Interviewer: A phenylalanine on one of the target's strands lies against the nanobody's first binding loop. The target is a DUF3291 domain-containing protein from Streptomyces, possibly just one domain of it.

Target sequence: MPTLPWLPGADRSAAAPAGATGPPLVMASRLELRSLWSVPRFLLLSLVVLRQVRRSPGLIGTSLRAEPLKRTFWTLSAWRDQEALNTFDRTDPHARHVRRLGPGMRGSAFVFWSTERDQLPVTWDEARQRLDEQVNKETQGT

Starting nanobody: EVQLVESGGGVVQPGGSLRLSCVASRIVSMFSTRAWYRQTPGNQRDWLATIEFFGNAKYADSVKGRFTVSRDNAKNTVYLQMNSLRPEDTALYYCRDGGGQYWGQGTLVTVSS

Folding the sequences together gives this model.
């Protein structure tokens, strides 16, 4: 089960940088593809996106986990603030790849929380637990 | 600042259709799962539909086949297309953002002849 260990980003310093608008924001996601045939293309596009994200202003760090035989992929990233994450998400090539991947996606889950820089990196156990909790809340009407 | 605003409610005859909209502000993540709920007086809110970022949706059995949820991520907007409306669909309809746990103020749908 391949896991890309925590890779520091451009904004990895323990000290808060100038221009931060709040505490660090963590995003975790679980992405599921419809078909095993989509897995090789998804992995190749993920390498392009990884190169982009590592250069993105405000990234503190990132990690990826892949379960290719289950067509399931996990992302974890920590950002200076919500604005930094939103800027990355709308910037090409990531934005273009997200649009292209849509028809092949069976489902997704995203969760967000604030933390302290000295609490990073977040463990995958915590990230998965928070994703499960978020999905449960979304289906139980709370 | 208001996080979610529903619109499109109104009065409609049985068998009619309405399309509800829910616009999210810039502080609400565009990646969050969105959901529609409804509430009648004296009852808890009932879940109707959920749509995740890539457009895959789930529906409560009570509305499956009649209601369709969709989203326009560029506008940070989610829609509920309601067809074949019945008097029991009369309710206050709410939009929810799962990431920030925000609720809108609701839009009233009345199905009456």
């Amino acid at each position: 089960m391949p896991t890309l260990p925590w890779l520091p980003g451009a904004d990895r310093s323990a000290a808060a940088p100038a221009g931060a608008t709040g505490p660090p924001l963590v995003m975790a996601s679980r992405l599921e593809l419809r078909s095993l045939w989509s897995v090789p293309r998804f992995l190749l596009l993920s390498l392009v996106v990884l190169r982009q994200v590592r250069r993105s202003p405000g990234l503190i760090g990132t990690s990826l986990r892949a379960e290719p035989l289950k067509r399931t992929f996990w992302t974890l990233s920590a950002w200076r603030d919500q604005e930094a994450l939103n800027t990355f998400d709308r910037t090409d090539p990531h934005a273009r790849h997200v649009r292209r991947l849509g028809p092949g996606m069976r489902g997704s889950a995203f969760v967000f929380w604030s933390t302290e820089r000295d609490q990073l990196p977040v463990t995958w156990d915590e990230a998965r637990q928070r994703l499960d909790e978020q999905v449960n809340k979304e289906t139980q009407g709370t | 600042e208001v996080q979610l605003v529903e619109s499109g409610g109104g009065v409609v005859q049985p068998g009619g259709s309405l399309r509800l909209s829910c616009v999210a502000s810039r502080i609400v993540s565009m990646f969050s799962t969105r959901a529609w709920y409804r509430q009648t007086p004296g009852n808890q809110r009932d879940w109707l539909a959920t749509i995740e970022f890539f457009g895959n949706a789930k529906y409560a059995d009570s509305v499956k086949g009649r209601f369709t949820v969709s989203r326009d991520n560029a506008k940070n907007t989610v829609y509920l297309q309601m067809n074949s409306l019945r008097p029991e669909d009369t309710a206050l309809y709410y939009c929810r953002d799962g990431g920030g746990q925000y609720w809108g103020q609701g839009t009233l749908v009345t199905v009456s002849s």

How should I read what follows?

Designer: Every structure and every effect on binding is a model's prediction, not a measurement. Numbering runs sequentially along each chain, not by an antibody scheme. Swaps are always in the nanobody, and each mutant is made from the running best and compared with it.

Interviewer: Can I order proline in place of Phe54 without worrying about losing binding?

Designer: No, predicted binding drops. In CDR2, Phe54 rests on the target's Gly102, Met105 and Ser108. The mutant has no reliable placement, perhaps because proline covers less surface and constrains the loop.

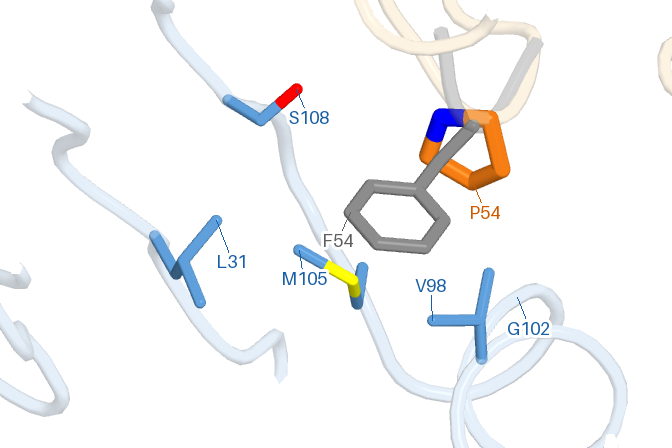
Proline in place of Phe54 near the target's Gly102, Met105 and Ser108, with the old side chain gray, the new orange and target residues blue. Each close-up shows one of several predicted models, with close polar atoms joined by dashes; the text goes by what most predictions agree on, which may be fewer bonds.

Interviewer: Would a mutant with leucine in place of Glu52 outcompete the running best?

Designer: No, it is predicted to lose badly. This CDR2 glutamate lies against the target's Gly107 and hydrogen-bonds to Ser108. Leucine's side chain cannot make that bond, which may be why no convincing complex emerges.

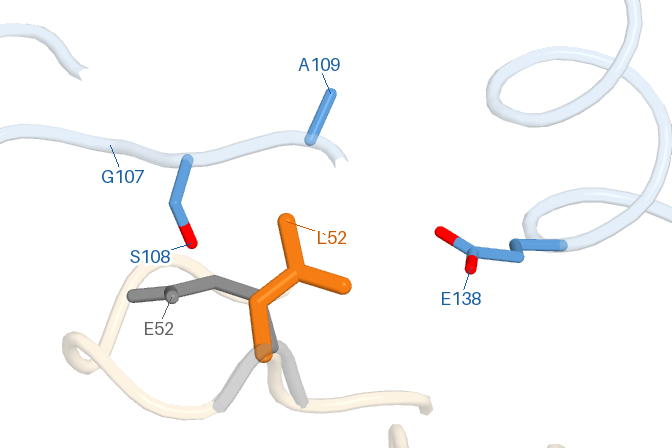
Leucine in place of Glu52, by the target's Gly107 and Ser108.

Interviewer: How does aspartate in place of Ser32 alter the interaction?

Designer: The modelled interaction is diminished. Ser32, in CDR1, only grazes the target's Phe112. The mutant's placement is uncertain, but a charge beside that ring is plausibly unwelcome.

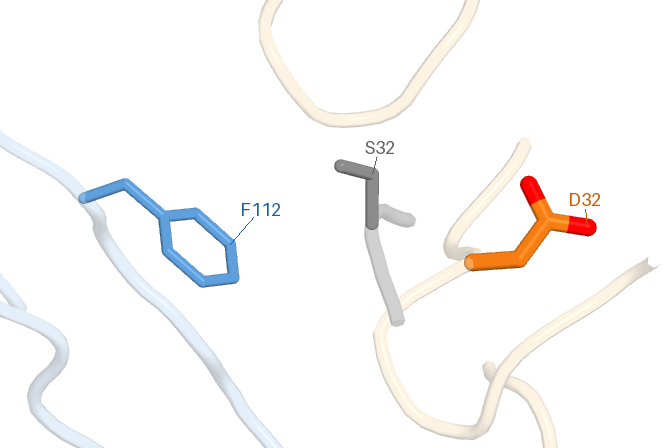
Aspartate in place of Ser32, by the target's Phe112.

Interviewer: With isoleucine in place of Thr33, would binding suffer?

Designer: Yes, it is expected to. This CDR1 threonine touches and hydrogen-bonds to the target's Glu138. Isoleucine keeps the touch but lacks the hydroxyl, a likely cost. The nanobody's Tyr37 also stops packing against the target's Gly141.

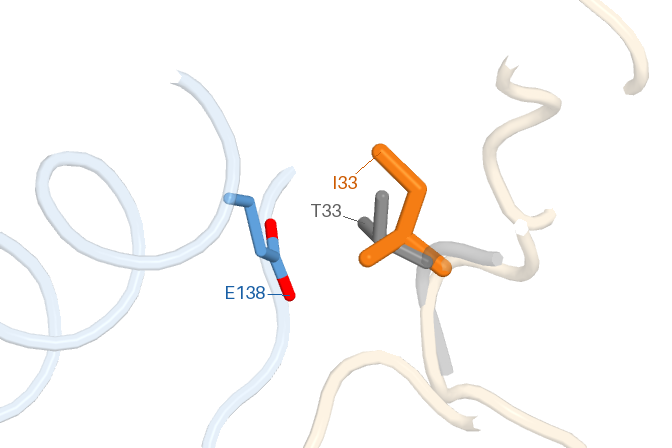
Isoleucine in place of Thr33, by the target's Glu138.

Interviewer: I'm curious whether aspartate in place of Phe31 holds the target more firmly.

Designer: Less firmly, by prediction. Phe31, in CDR1, sits against the target's Asp89 and Phe110. The mutant finds no dependable pose; presumably it loses the ring's packing and puts one acid beside another.

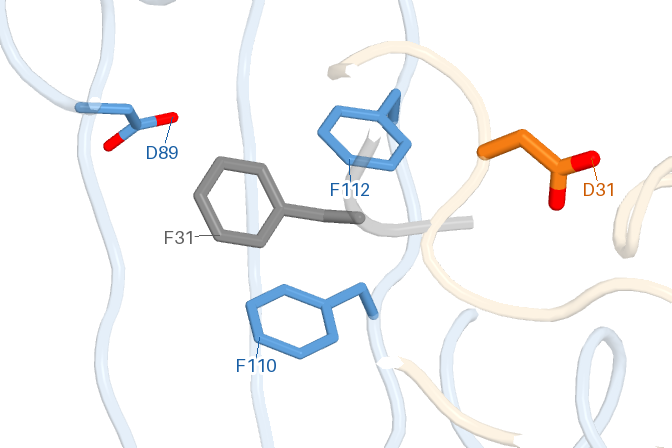
Aspartate in place of Phe31, overlaid on the earlier pose, by the target's Asp89, Phe110 and Phe112.

Interviewer: Is it safe to order isoleucine in place of Met30 with asparagine in place of Glu52?

Designer: No, computed binding falls. Met30, in CDR1, brushes the target's Asp89 and Arg90, while Glu52 bonds to the target's Ser108. The mutant cannot be placed with confidence, and either swap could be responsible.

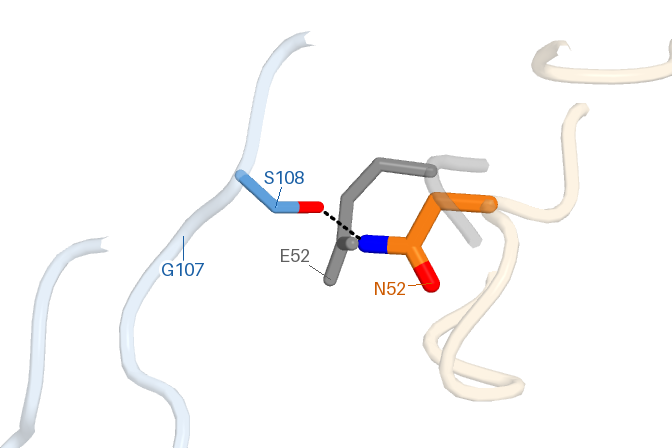
Asparagine in place of Glu52, by the target's Gly107 and Ser108.

Interviewer: Would tyrosine in place of Gly98 beat the running best?

Designer: Yes, it is predicted to win. This CDR3 position keeps its backbone hydrogen bond to the target's Gln134, and the ring adds packing against Glu138 on the same helix. It seems to use surface that glycine leaves bare. This mutant becomes the running best.

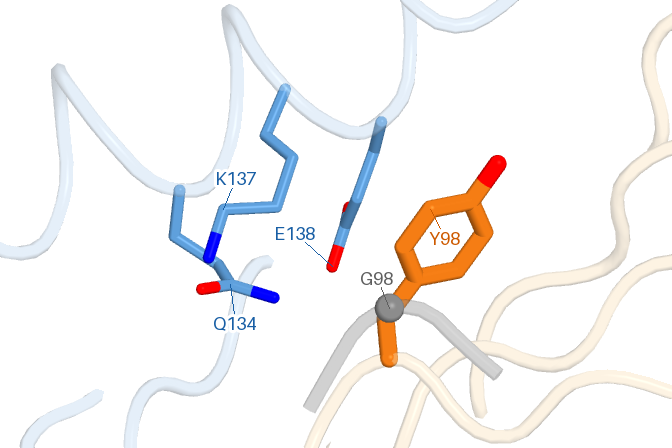
Tyrosine in place of Gly98, by the target's Gln134, Lys137 and Glu138.

Interviewer: What does tyrosine in place of Phe31 do to the interaction?

Designer: It weakens it in the model. Phe31 here contacts the target's Met27, Asp89, His94 and Phe110. Tyrosine gains a hydrogen bond to Asp89 and reaches Phe112, but leaves Met27 and His94. The new bond apparently doesn't repay the altered packing.

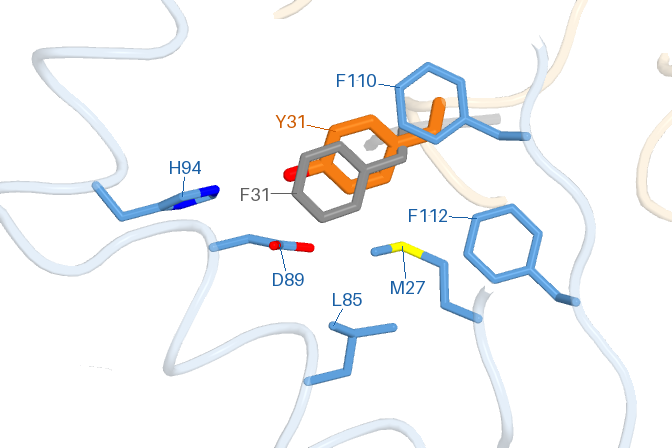
Tyrosine in place of Phe31, among the target's Met27, Asp89, His94, Phe110 and Phe112.

Interviewer: If I put phenylalanine in place of Ser29, would binding suffer?

Designer: No, predicted binding improves. In CDR1, Ser29 touches only the target's Phe112. The ring also reaches Leu25, Gln82 and Leu85, apparently filling a largely hydrophobic patch between strands and helix. The backbone of the nanobody's Ile27 gains a hydrogen bond to that Gln82 too. The swap joins Tyr98 in the running best.

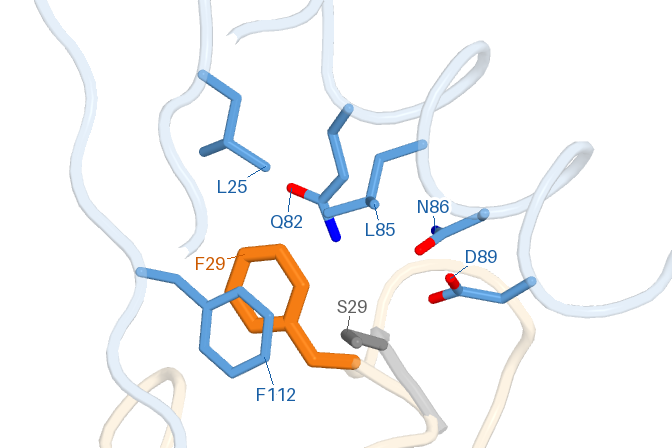
Phenylalanine in place of Ser29, among the target's Leu25, Gln82, Leu85 and Phe112.

Interviewer: Is the target held more firmly with leucine in place of Phe29 and leucine in place of Arg96?

Designer: No, far less firmly in the prediction. Phe29's packing disappears, as does the hydrogen bond from Arg96, in CDR3, to the backbone of the target's Thr142. Neither leucine keeps a stable contact, and the nanobody shifts. Either loss could matter.

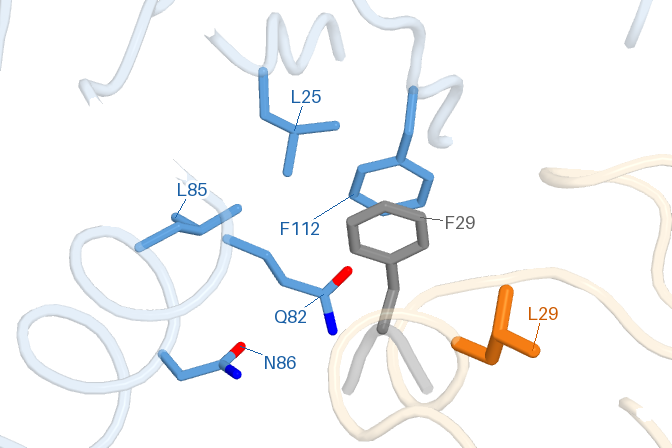
Leucine in place of Phe29, near the target's Leu25, Gln82, Leu85 and Phe112.

Interviewer: Can I order threonine in place of Ser32 with tryptophan in place of Phe54 and keep binding?

Designer: No, expect a large drop. Threonine presses more closely on the target's Phe112. Tryptophan keeps Phe54's partners and adds a hydrogen bond to the backbone of the target's Val98. The nanobody's Glu52 does lose its bond to the target's Ser108, but the contacts don't explain so large a fall.

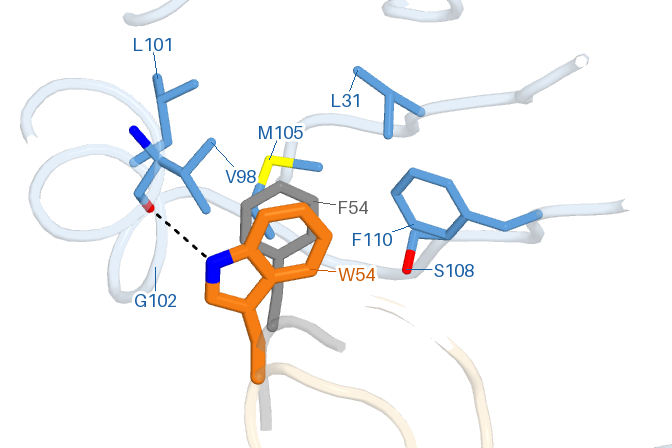
Tryptophan in place of Phe54, by the target's Val98, Gly102, Met105 and Ser108.

Interviewer: Would aspartate in place of both Glu52 and Gln101 outcompete the running best?

Designer: No, it is predicted to lose. Asp52 still bonds to the target's Ser108, now to its backbone too. Gln101, in CDR3, skims the target's Gln134 and Lys137, whereas Asp101 makes no lasting contact here. The nanobody's Tyr37 loses its bond to the backbone of the target's Gly141. The swaps' effects can't be separated.

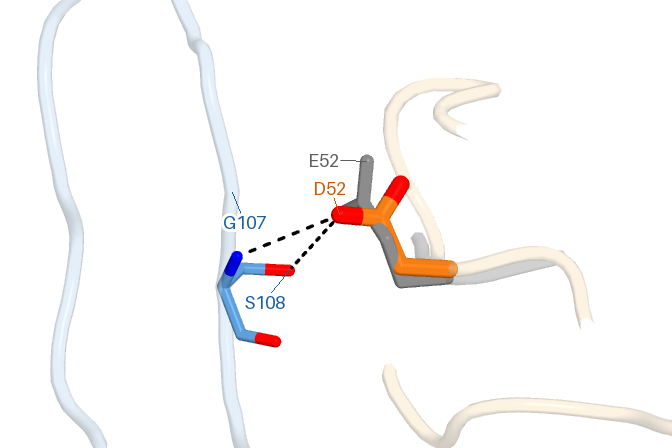
Aspartate in place of Glu52, by the target's Gly107 and Ser108.

Interviewer: How do asparagine in place of Val28 and valine in place of Phe29 change the interaction?

Designer: The computed interaction is greatly diminished. Asn28 sits closer to the target's Gln82 than Val28 does, but Val29 lets go of the hydrophobic patch, and the nanobody's Ile27 loses its backbone bond. Valine is probably too short, though the other swap may contribute.

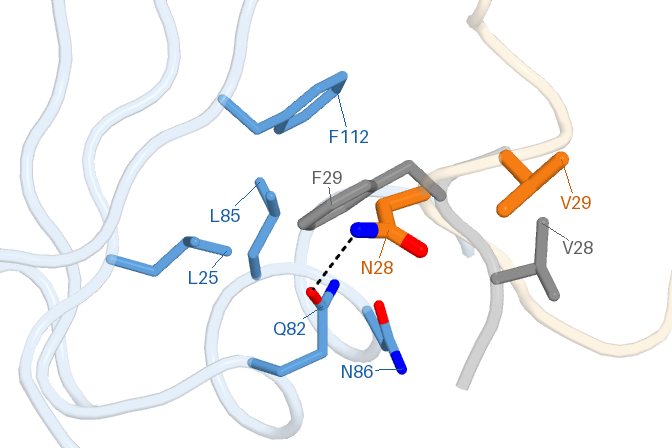
Valine in place of Phe29 and asparagine in place of Val28, near the target's Leu25, Gln82, Leu85 and Phe112.

Interviewer: With leucine in place of Phe31 and aspartate in place of Gln101, would binding suffer?

Designer: No, it is predicted to improve. Leucine stays on the target's Asp89 and Phe110, trading His94 and Val98 for Met27. This time Asp101 forms a salt bridge with the target's Lys137. In the nanobody's framework, Trp47 meets the target's Thr142 while Tyr37 leaves the target's Gly141, and Glu52 loses a bond to the target's Ser108. Neither swap can be credited alone, and both enter the running best.

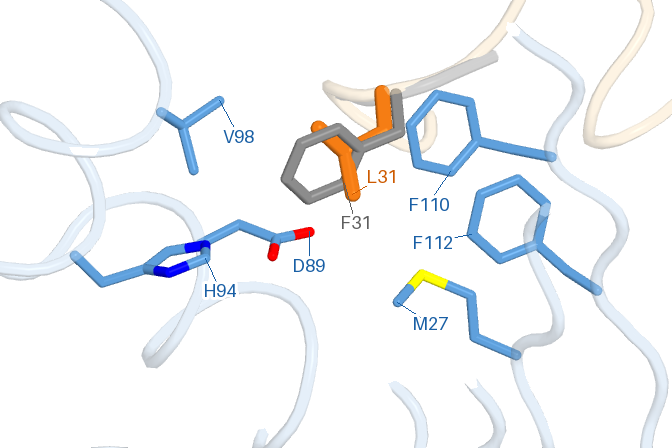
Leucine in place of Phe31, by the target's Met27, Asp89 and Phe110.

Interviewer: I wonder whether tyrosine in place of Leu31, with glutamate in place of Lys58, gives a firmer hold.

Designer: A looser one, in the model. Tyrosine again bonds to the target's Asp89 and reaches Phe112 while leaving Met27. Lys58, in CDR2, hardly meets the target's Thr139, and glutamate makes no steady contact. The nanobody's Arg26 and Ile27 lose backbone bonds to the target's Asn86 and Gln82. The earlier tyrosine result makes that swap a suspect.

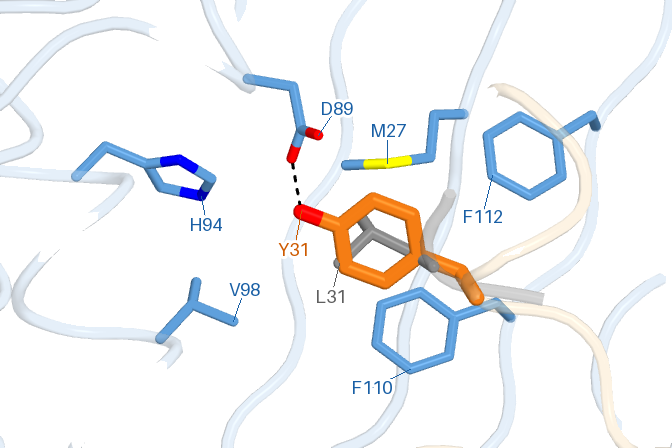
Tyrosine in place of Leu31, by the target's Met27, Asp89, Phe110 and Phe112.

Interviewer: Can I order histidine in place of Thr33 with proline in place of Phe54 without losing binding?

Designer: No, predicted binding declines. Histidine keeps the bond to the target's Glu138 and adds bonding to Ser108 and packing on Phe110. Proline retains the target's Gly102 and Met105 but gives up Val98, Ser108 and Phe110. That fits proline's earlier loss, though histidine is untested alone.

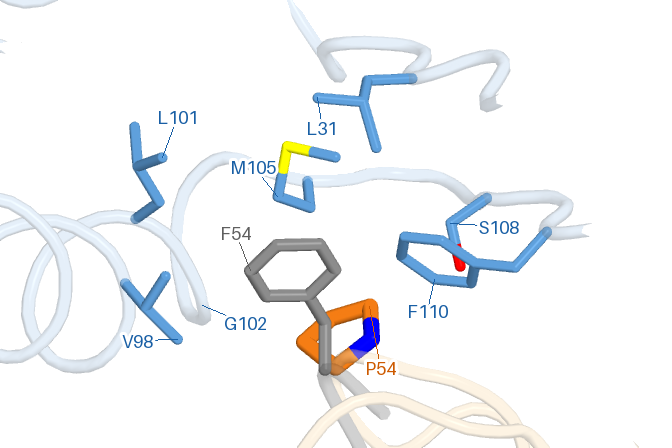
Proline in place of Phe54, near the target's Val98, Gly102, Met105, Ser108 and Phe110.

Interviewer: Which design comes out best overall?

Designer: The one carrying Phe29, Leu31, Tyr98 and Asp101. Its interface is confidently modelled, and its predicted binding is far better than the start's.

Final nanobody: EVQLVESGGGVVQPGGSLRLSCVASRIVFMLSTRAWYRQTPGNQRDWLATIEFFGNAKYADSVKGRFTVSRDNAKNTVYLQMNSLRPEDTALYYCRDYGGDYWGQGTLVTVSS

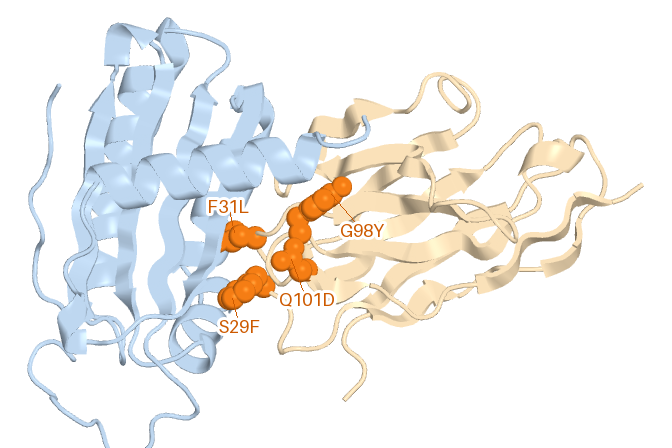
The final complex, target pale blue and nanobody pale orange, with side chains that differ from the start as orange spheres.

Interviewer: So what does this target want from a binder?

Designer: The predictions favor hydrophobic packing in CDR1: phenylalanine at 29 against the target's Leu25, Leu85 and Phe112, and a nonpolar side chain at 31 against its Phe110. In CDR2 they favor keeping Glu52 by the target's Ser108 and Phe54 over its Gly102 and Met105. Along the target's last helix, they favor a hydrogen-bonding side chain at 33 and tyrosine at 98, both meeting Glu138, and possibly aspartate at 101 facing Lys137.

They disfavor aspartate at 31 or 32, tyrosine at 31, isoleucine at 33, leucine at 52 and proline at 54. Smaller aliphatic side chains at 29 and tryptophan at 54 also look risky, though those appear only in paired swaps. An added hydrogen bond is no guarantee of better predicted binding, especially where it comes at the cost of existing packing.